Engineer: The target is a sterol carrier protein: MKEVLDNLVEKVNKRIADDEKYKKKLNDVVKTVLVQFDQDKFYNFKLDKGQISPVSKGEVEADIRIQVPFETFNKIMNKETDALTAYFEKKLQIKASLMDKLLLQDLLK

The starting binder is a nanobody: QVQLVESGGGLVQAGGSLRLSCAASGFTISLRIMYWYRQAPGKEREWVAAIVVLPNETEYADSVKGRFTISRDNAKNTVYLQMNSLKPEDTAVYYCYVYYKEDYWGQGTQVTVSA

A model of the two together, with the target as the first chain:
């Protein structure tokens, strides 16, 4: 579980680092993300000044809260489905502002 | 083939209204975030509005809040931008945009607001 999330964070960090204009757009953005896999597996990380922190285990207060079955998460990572489809099928739950949902869509391109 | 076709642009006097349409094909808009952008002469393209599939999840650039309304008709697979209280500063080419596996842009529709 954590390894798949670590790989995603590394990929997004590399994309941000390779695009100075995009990194500058994120300079004022500070967001904490909580990911809940299945019922009881919690991981968290922070987007801060155009960099995503290492993934930590545990439940924290977060601006963006995502609940998803780990199998569904893997399907999204493998491009067998996408996050919006999973959301509308009720397989993915997300608690975030619309602006933060737009931020996630942009980061996860 | 994913395709976005904008229409409804034109010339209007300041204070007037226009309604833009974005007809989509090759995908279902009800499962996507749909966007409007605009580009004024000599400026970079800027975000205007976004709508997520469920009703009432909309967001706007500060410069258009309270004047513009994004909406959709899922049966027609079409997104709209209602533009009220138009200002000369709103003069631009307006683009519909979606990310669906990759970026797709419409060809744009010209909006010109005269003083």
């Amino acid at each position: 579980m954590k390894e798949v999330l670590d790989n995603l964070v590394e990929k997004v960090n590399k994309r941000i680092a390779d695009d100075e204009k995009y990194k500058k757009k994120l300079n004022d953005v500070v967001k904490t993300v909580l990911v809940q896999f299945d019922q009881d597996k919690f991981y968290n990380f922070k987007l801060d000044k155009g960099q995503i922190s290492p993934v930590s285990k545990g439940e924290v207060e977060a601006d963006i809260r995502i609940q998803v079955p780990f199998e569904t998460f893997n399907k999204i990572m493998n491009k067998e489905t996408d996050a919006l489809t999973a959301y509308f099928e009720k397989k993915l739950q997300i608690k975030a502002s619309l602006m933060d949902k737009l931020l996630l869509q942009d980061l996860l391109k | 083939q994913v395709q976005l076709v904008e229409s409804g642009g034109g010339l209007v006097q300041a204070g007037g209204s226009l309604r833009l349409s974005c007809a989509a094909s090759g995908f279902t808009i009800s499962l996507r975030i749909m966007y409007w952008y605009r580009q004024a002469p000599g400026k970079e393209r800027e975000w205007v509005a976004a709508i997520v599939v469920l009703p009432n999840e909309t967001e706007y650039a500060d410069s258009v809040k309270g004047r513009f309304t994004i909406s959709r008709d899922n049966a027609k697979n079409t997104v709209y931008l209602q533009m009220n209280s138009l200002k000369p500063e709103d003069t631009a080419v307006y683009y519909c945009y979606v990310y669906y596996k990759e970026d797709y842009w419409g060809q744009g529709t010209q909006v010109t607001v005269s003083a």

Where do they meet?

Analyst: The site is mostly helical, with the target's hydrophobic Leu84, Phe88, Leu98, Met99 and Leu102 accompanied by charged Lys21, Asp82, Lys101 and Lys109. Numbering is sequential along each chain, without an antibody scheme. All structures and binding changes here are computed predictions, not measurements.

Engineer: What is the expected effect of mutating the binder's leucine 31 to proline?

Analyst: It is expected to enhance binding. In CDR1, leucine rests against the target's Phe88, whereas proline only grazes Leu84 and Thr85. Those contacts don't explain the gain, though proline may stiffen the loop. This candidate becomes the reference, the design that further mutations build on.

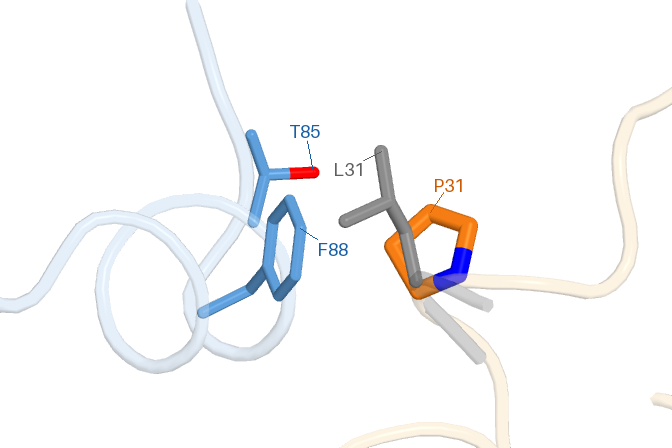
Leucine 31 to proline near Thr85 and Phe88, with the old side chain gray, the new one orange and target residues blue. Each close-up shows one of several predicted models, with close polar atoms joined by dashes; the text goes by what most predictions agree on, which may be fewer bonds.

Engineer: With arginine 32 to lysine and tyrosine 35 to phenylalanine, does the candidate retain less affinity than the reference?

Analyst: Yes, it is predicted to retain far less. In the reference's CDR1, Arg32 forms a salt bridge with the target's Asp82 and a hydrogen bond to Thr85, while Tyr35 meets target Leu102. The candidate has no reliable placement, and either mutation could be responsible.

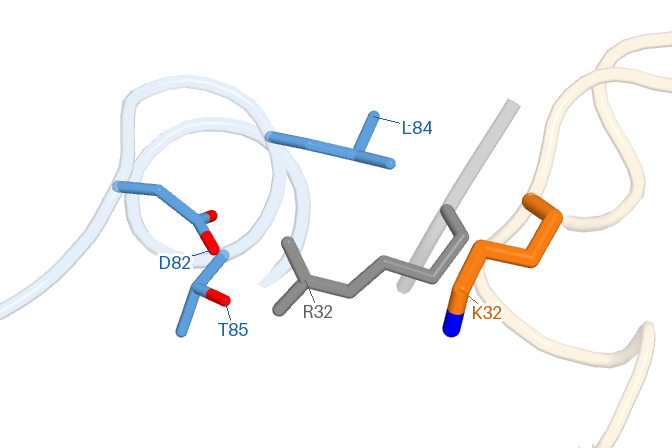
Arginine 32 to lysine beside target Asp82, Leu84 and Thr85.

Engineer: Does binding rise after tyrosine 99 to asparagine?

Analyst: No, predicted binding falls sharply. This CDR3 ring lies against the target's Lys109, and with asparagine the binder's position becomes uncertain. A short amide probably covers lysine's hydrocarbon stem poorly.

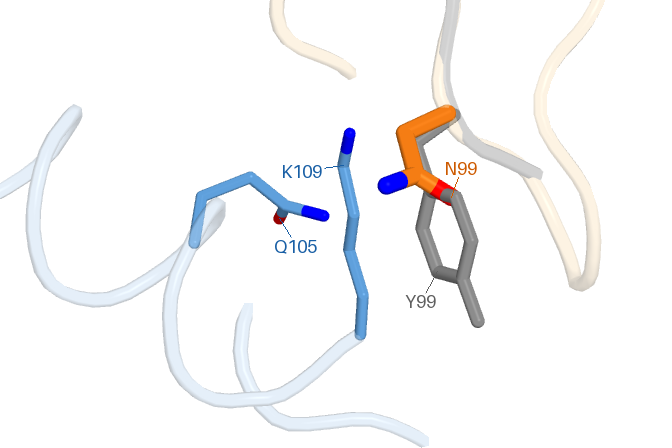
Tyrosine 99 to asparagine, overlaid on the reference pose, near target Gln105 and Lys109.

Engineer: Does the tyrosine 97 to isoleucine candidate bind more tightly?

Analyst: No, far less tightly in the prediction. Tyr97 in CDR3 hydrogen-bonds to the target's Lys109. Isoleucine's side chain cannot, which may be why no convincing complex emerges.

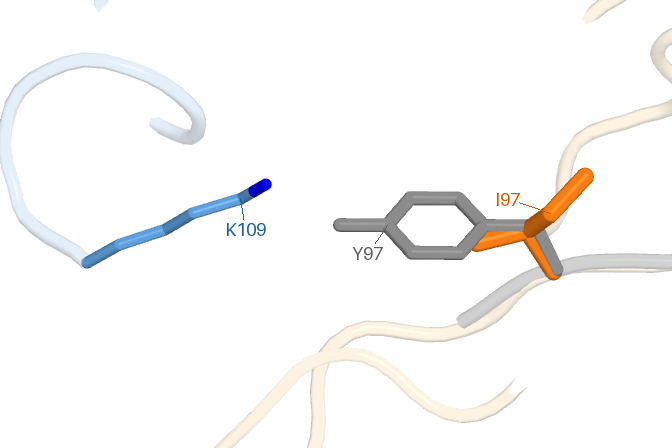
Tyrosine 97 to isoleucine, overlaid on the reference pose, near target Lys109.

Engineer: Do tyrosine 35 to histidine and tyrosine 99 to histidine together reduce affinity?

Analyst: Yes, they reduce predicted affinity. His35 still meets the target's Leu102, and His99 touches its Gln105 as well as Lys109, but binder Ile33 loses contact with Gln105. Smaller, more polar rings may fit less snugly, though the two effects can't be separated.

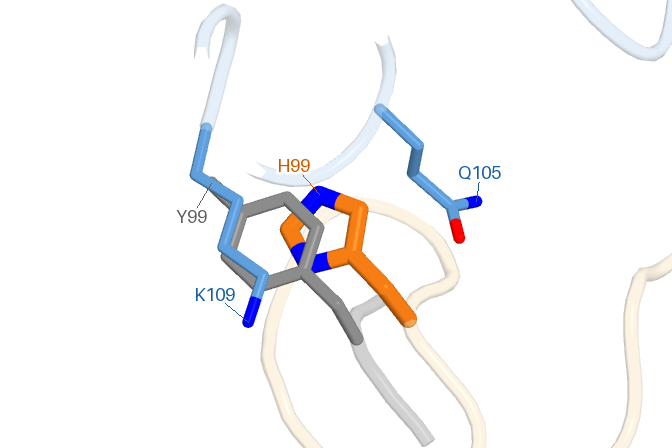
Tyrosine 99 to histidine beside target Gln105 and Lys109.

Engineer: What should I expect from alanine 50 to threonine?

Analyst: It is expected to diminish binding greatly. Ala50 in CDR2 sits against the target's Leu102, and the candidate cannot be placed with confidence. There may be no room for a larger, partly polar side chain.

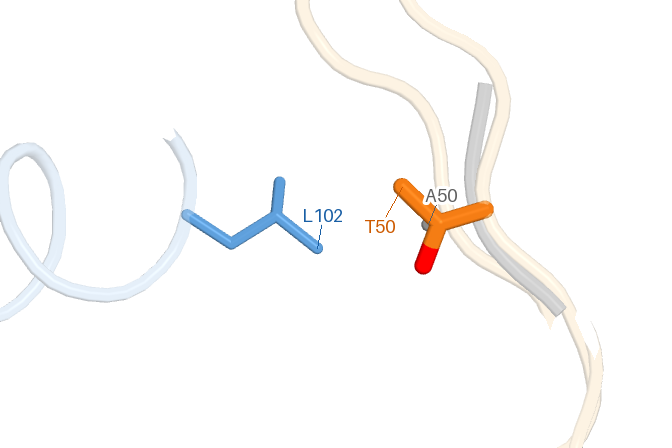
Alanine 50 to threonine beside target Leu102.

Engineer: Does the isoleucine 33 to threonine candidate retain less affinity?

Analyst: Yes, much less, as modelled. Ile33 in CDR1 touches the target's Leu84, Leu102 and Gln105. With threonine the binding arrangement is doubtful, plausibly because a smaller, hydroxyl-bearing residue suits those leucines poorly.

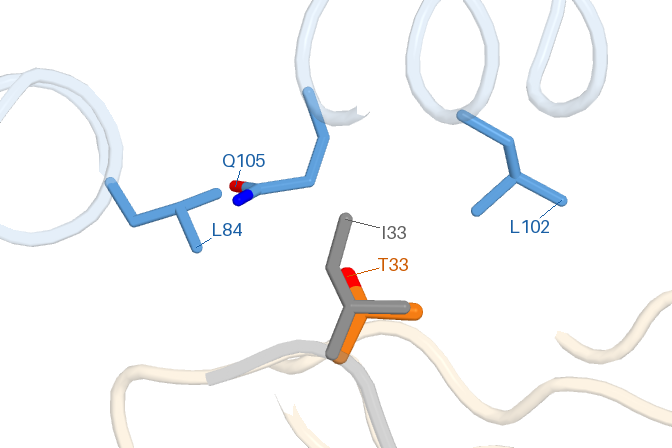
Isoleucine 33 to threonine, overlaid on the reference pose, near target Leu84, Leu102 and Gln105.

Engineer: Tell me whether binding rises after tyrosine 35 to lysine.

Analyst: No, computed binding falls steeply, and no dependable pose remains. Replacing the ring against the target's Leu102 with a flexible, charged chain probably sacrifices hydrophobic packing.

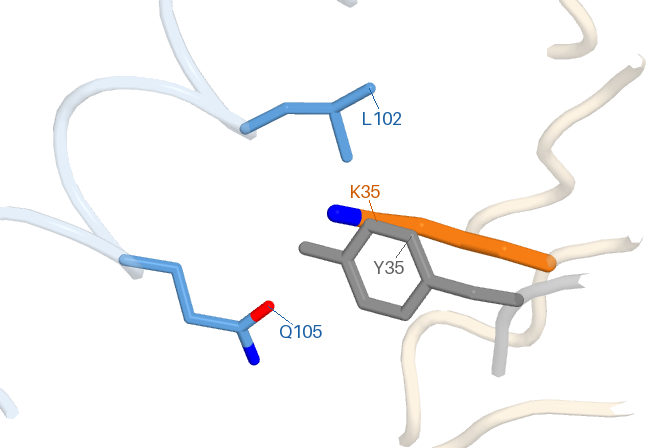
Tyrosine 35 to lysine beside target Leu102 and Gln105.

Engineer: Does valine 52 to leucine make the binder hold more tightly?

Analyst: Yes, it is predicted to hold far more tightly. This CDR2 position shifts its contact from the target's Leu98 to Lys101. Target Gln105 also gains a hydrogen bond from binder Tyr35 and contact with Tyr99, while losing Ile33. Leucine's longer reach may settle the interface differently. The new reference carries Pro31 and Leu52.

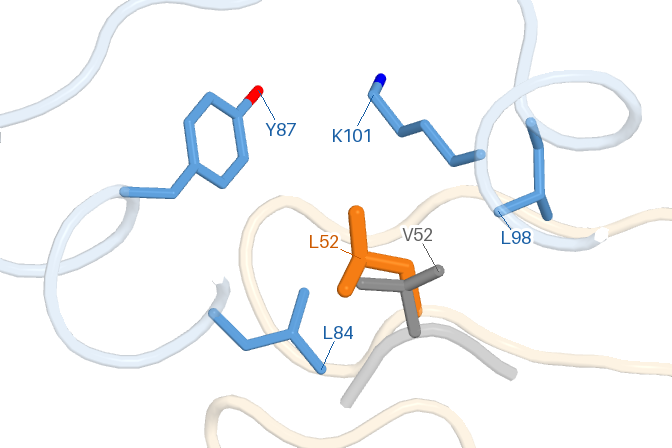
Valine 52 to leucine among target Leu84, Tyr87, Leu98 and Lys101.

Engineer: Does tyrosine 99 to phenylalanine reduce affinity?

Analyst: No, predicted affinity stays about the same. Phenylalanine keeps the contact with the target's Lys109 and gives up Gln105, suggesting that the ring matters more than the hydroxyl. The reference keeps tyrosine.

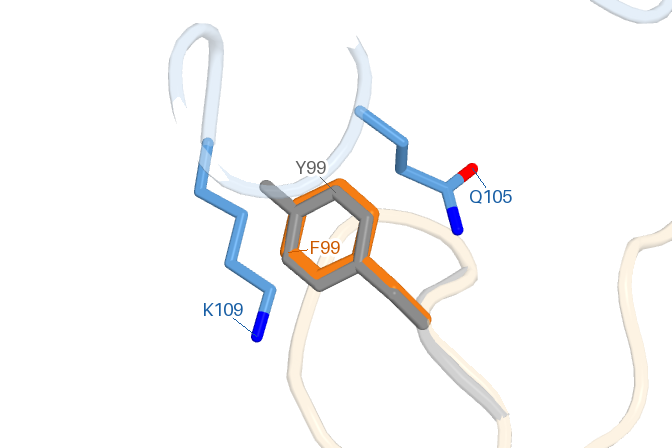
Tyrosine 99 to phenylalanine beside target Gln105 and Lys109.

Engineer: What is the expected effect of arginine 32 to asparagine with leucine 52 to threonine?

Analyst: Binding is expected to weaken greatly. The candidate has no trustworthy pose. Asparagine lacks the charge to pair with the target's Asp82, and threonine may fall short of its Lys101, but neither mutation is isolated here.

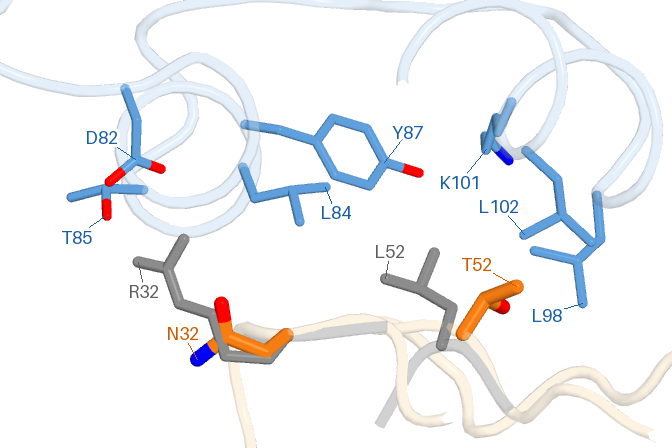
Arginine 32 to asparagine and leucine 52 to threonine, overlaid on the reference pose, near target Asp82, Thr85, Leu98 and Lys101.

Engineer: On this reference, does tyrosine 99 to asparagine leave less affinity?

Analyst: Yes, again far less in the prediction. This time asparagine touches the target's Lys109, but target Gln105 loses both its contact with this position and its hydrogen bond from binder Tyr35. The ring may help support that neighboring bond.

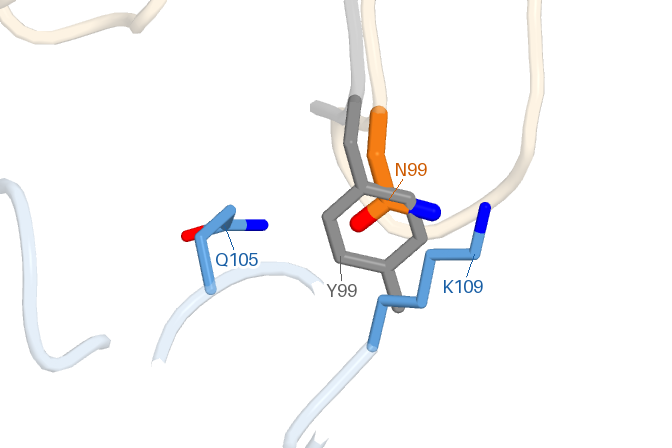
Tyrosine 99 to asparagine beside target Gln105 and Lys109.

Engineer: Does binding rise after leucine 54 to methionine and proline 55 to glutamate?

Analyst: Yes, predicted binding rises. In CDR2, Met54 keeps leucine's contact with the target's Phe88 and adds Tyr87. Glu55 hydrogen-bonds to that tyrosine, where proline simply rested against it, and binder Ser30 now meets Phe88. Flexible methionine may mold to the rings while glutamate offers a polar partner, but the credit belongs to the pair. Both join the reference.

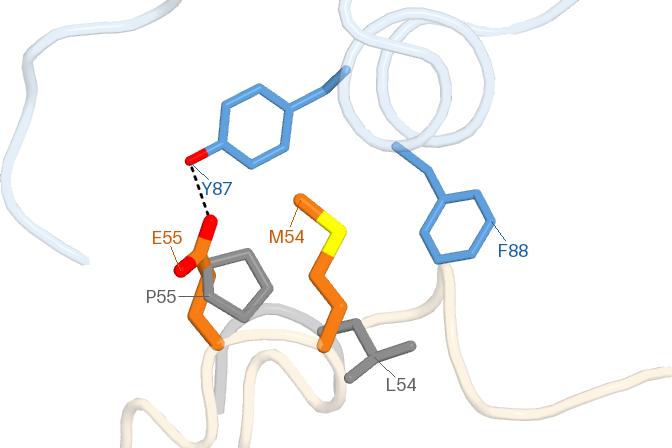
Leucine 54 to methionine and proline 55 to glutamate beside target Tyr87 and Phe88.

Engineer: Does the tyrosine 99 to arginine candidate bind more tightly?

Analyst: No, less tightly, as modelled. Arginine stays against the target's Lys109 but leaves Gln105. Binder Tyr97 loses its hydrogen bond to Lys109, and binder Ser30 parts from target Phe88. A positive charge beside the lysine may disturb it.

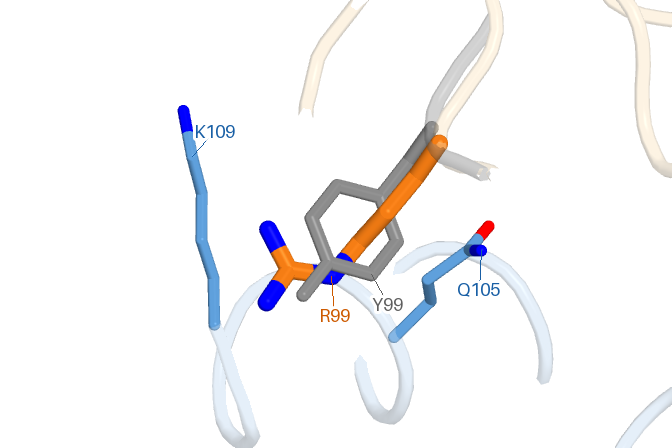
Tyrosine 99 to arginine beside target Gln105 and Lys109.

Engineer: Does tyrosine 99 to glutamine reduce affinity?

Analyst: Yes, it lowers computed affinity. Glutamine keeps contact with the target's Gln105 and Lys109 and even adds a backbone hydrogen bond with Gln105. The contacts don't explain the decline, though a flat ring may pack better.

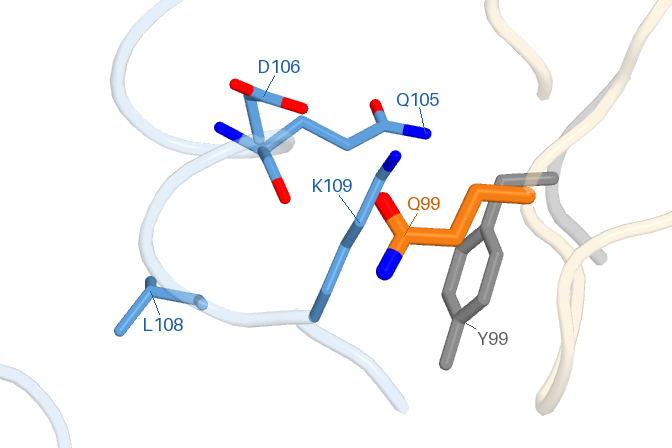
Tyrosine 99 to glutamine near target Gln105, Asp106, Leu108 and Lys109.

Engineer: How is leucine 52 to asparagine expected to affect binding?

Analyst: It is expected to diminish it greatly. Leucine lies against the target's Lys101, while asparagine leaves the complex poorly defined. The two are similar in shape, so hydrophobic character probably matters here.

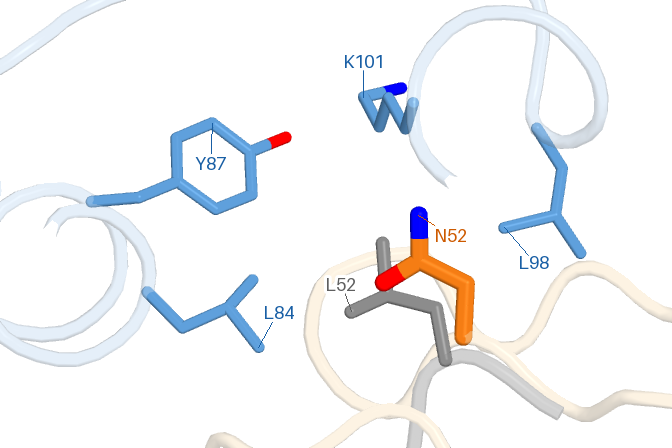
Leucine 52 to asparagine, overlaid on the reference pose, near target Leu84, Tyr87, Leu98 and Lys101.

Engineer: With serine 30 to lysine and leucine 52 to isoleucine, does the candidate retain less affinity?

Analyst: Yes, it is predicted to retain far less. Lys30 in CDR1 loses serine's contact with the target's Phe88 and finds no stable partner. Ile52 keeps target Lys101 and adds Phe88 and Leu98.

Elsewhere, binder Ile33 gains contact with target Gln105, and Glu55 leans on target Tyr87 and Phe88. However, the binder's Pro31 leaves Phe88, its Met54 leaves Tyr87, and its Tyr35 loses the hydrogen bond to Gln105. Either mutation could drive this rearrangement, and neither is kept.

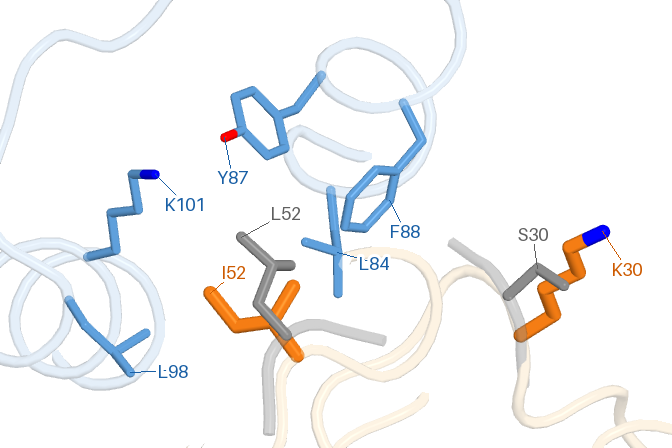
Serine 30 to lysine and leucine 52 to isoleucine near target Tyr87, Phe88, Leu98 and Lys101.

Engineer: Which design is best overall?

Analyst: The one combining Pro31, Leu52, Met54 and Glu55. It has a confidently modelled interface and far better predicted binding than the start: QVQLVESGGGLVQAGGSLRLSCAASGFTISPRIMYWYRQAPGKEREWVAAILVMENETEYADSVKGRFTISRDNAKNTVYLQMNSLKPEDTAVYYCYVYYKEDYWGQGTQVTVSA

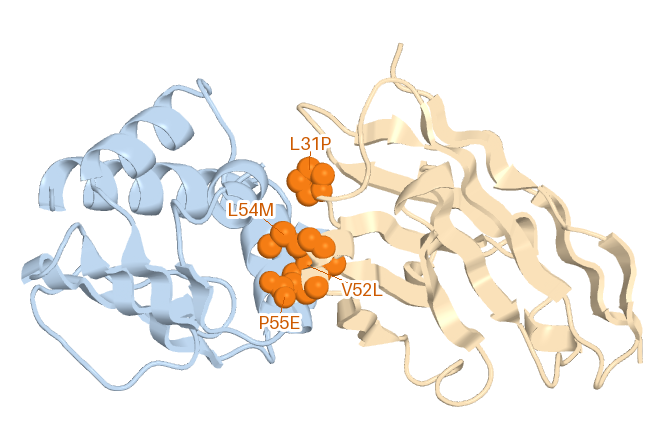
The final complex, with the target pale blue, the binder pale orange and side chains that differ from the start as orange spheres.

Engineer: What does this target want from a binder?

Analyst: The predictions favor hydrophobic Ile33, aromatic Tyr35 and small Ala50 around the target's Leu102, with leucine at binder position 52 against target Lys101. At the target's Lys109, they favor a hydrogen-bonding Tyr97 and either tyrosine or phenylalanine at 99. Near its Tyr87 and Phe88, they favor Pro31 and the pair of Met54 and Glu55.

The binder also keeps salt bridges from Arg32, Glu44, Glu57 and Asp103 to the target's Asp82, Lys21, Lys101 and Lys109, respectively, although no candidate isolates their value.

The predictions argue against threonine at binder positions 33 or 50, lysine at 35, asparagine at 52, isoleucine at 97, and asparagine, glutamine or arginine at 99. Overall, they favor keeping the nonpolar and aromatic packing intact, with polar groups placed where the target offers a partner.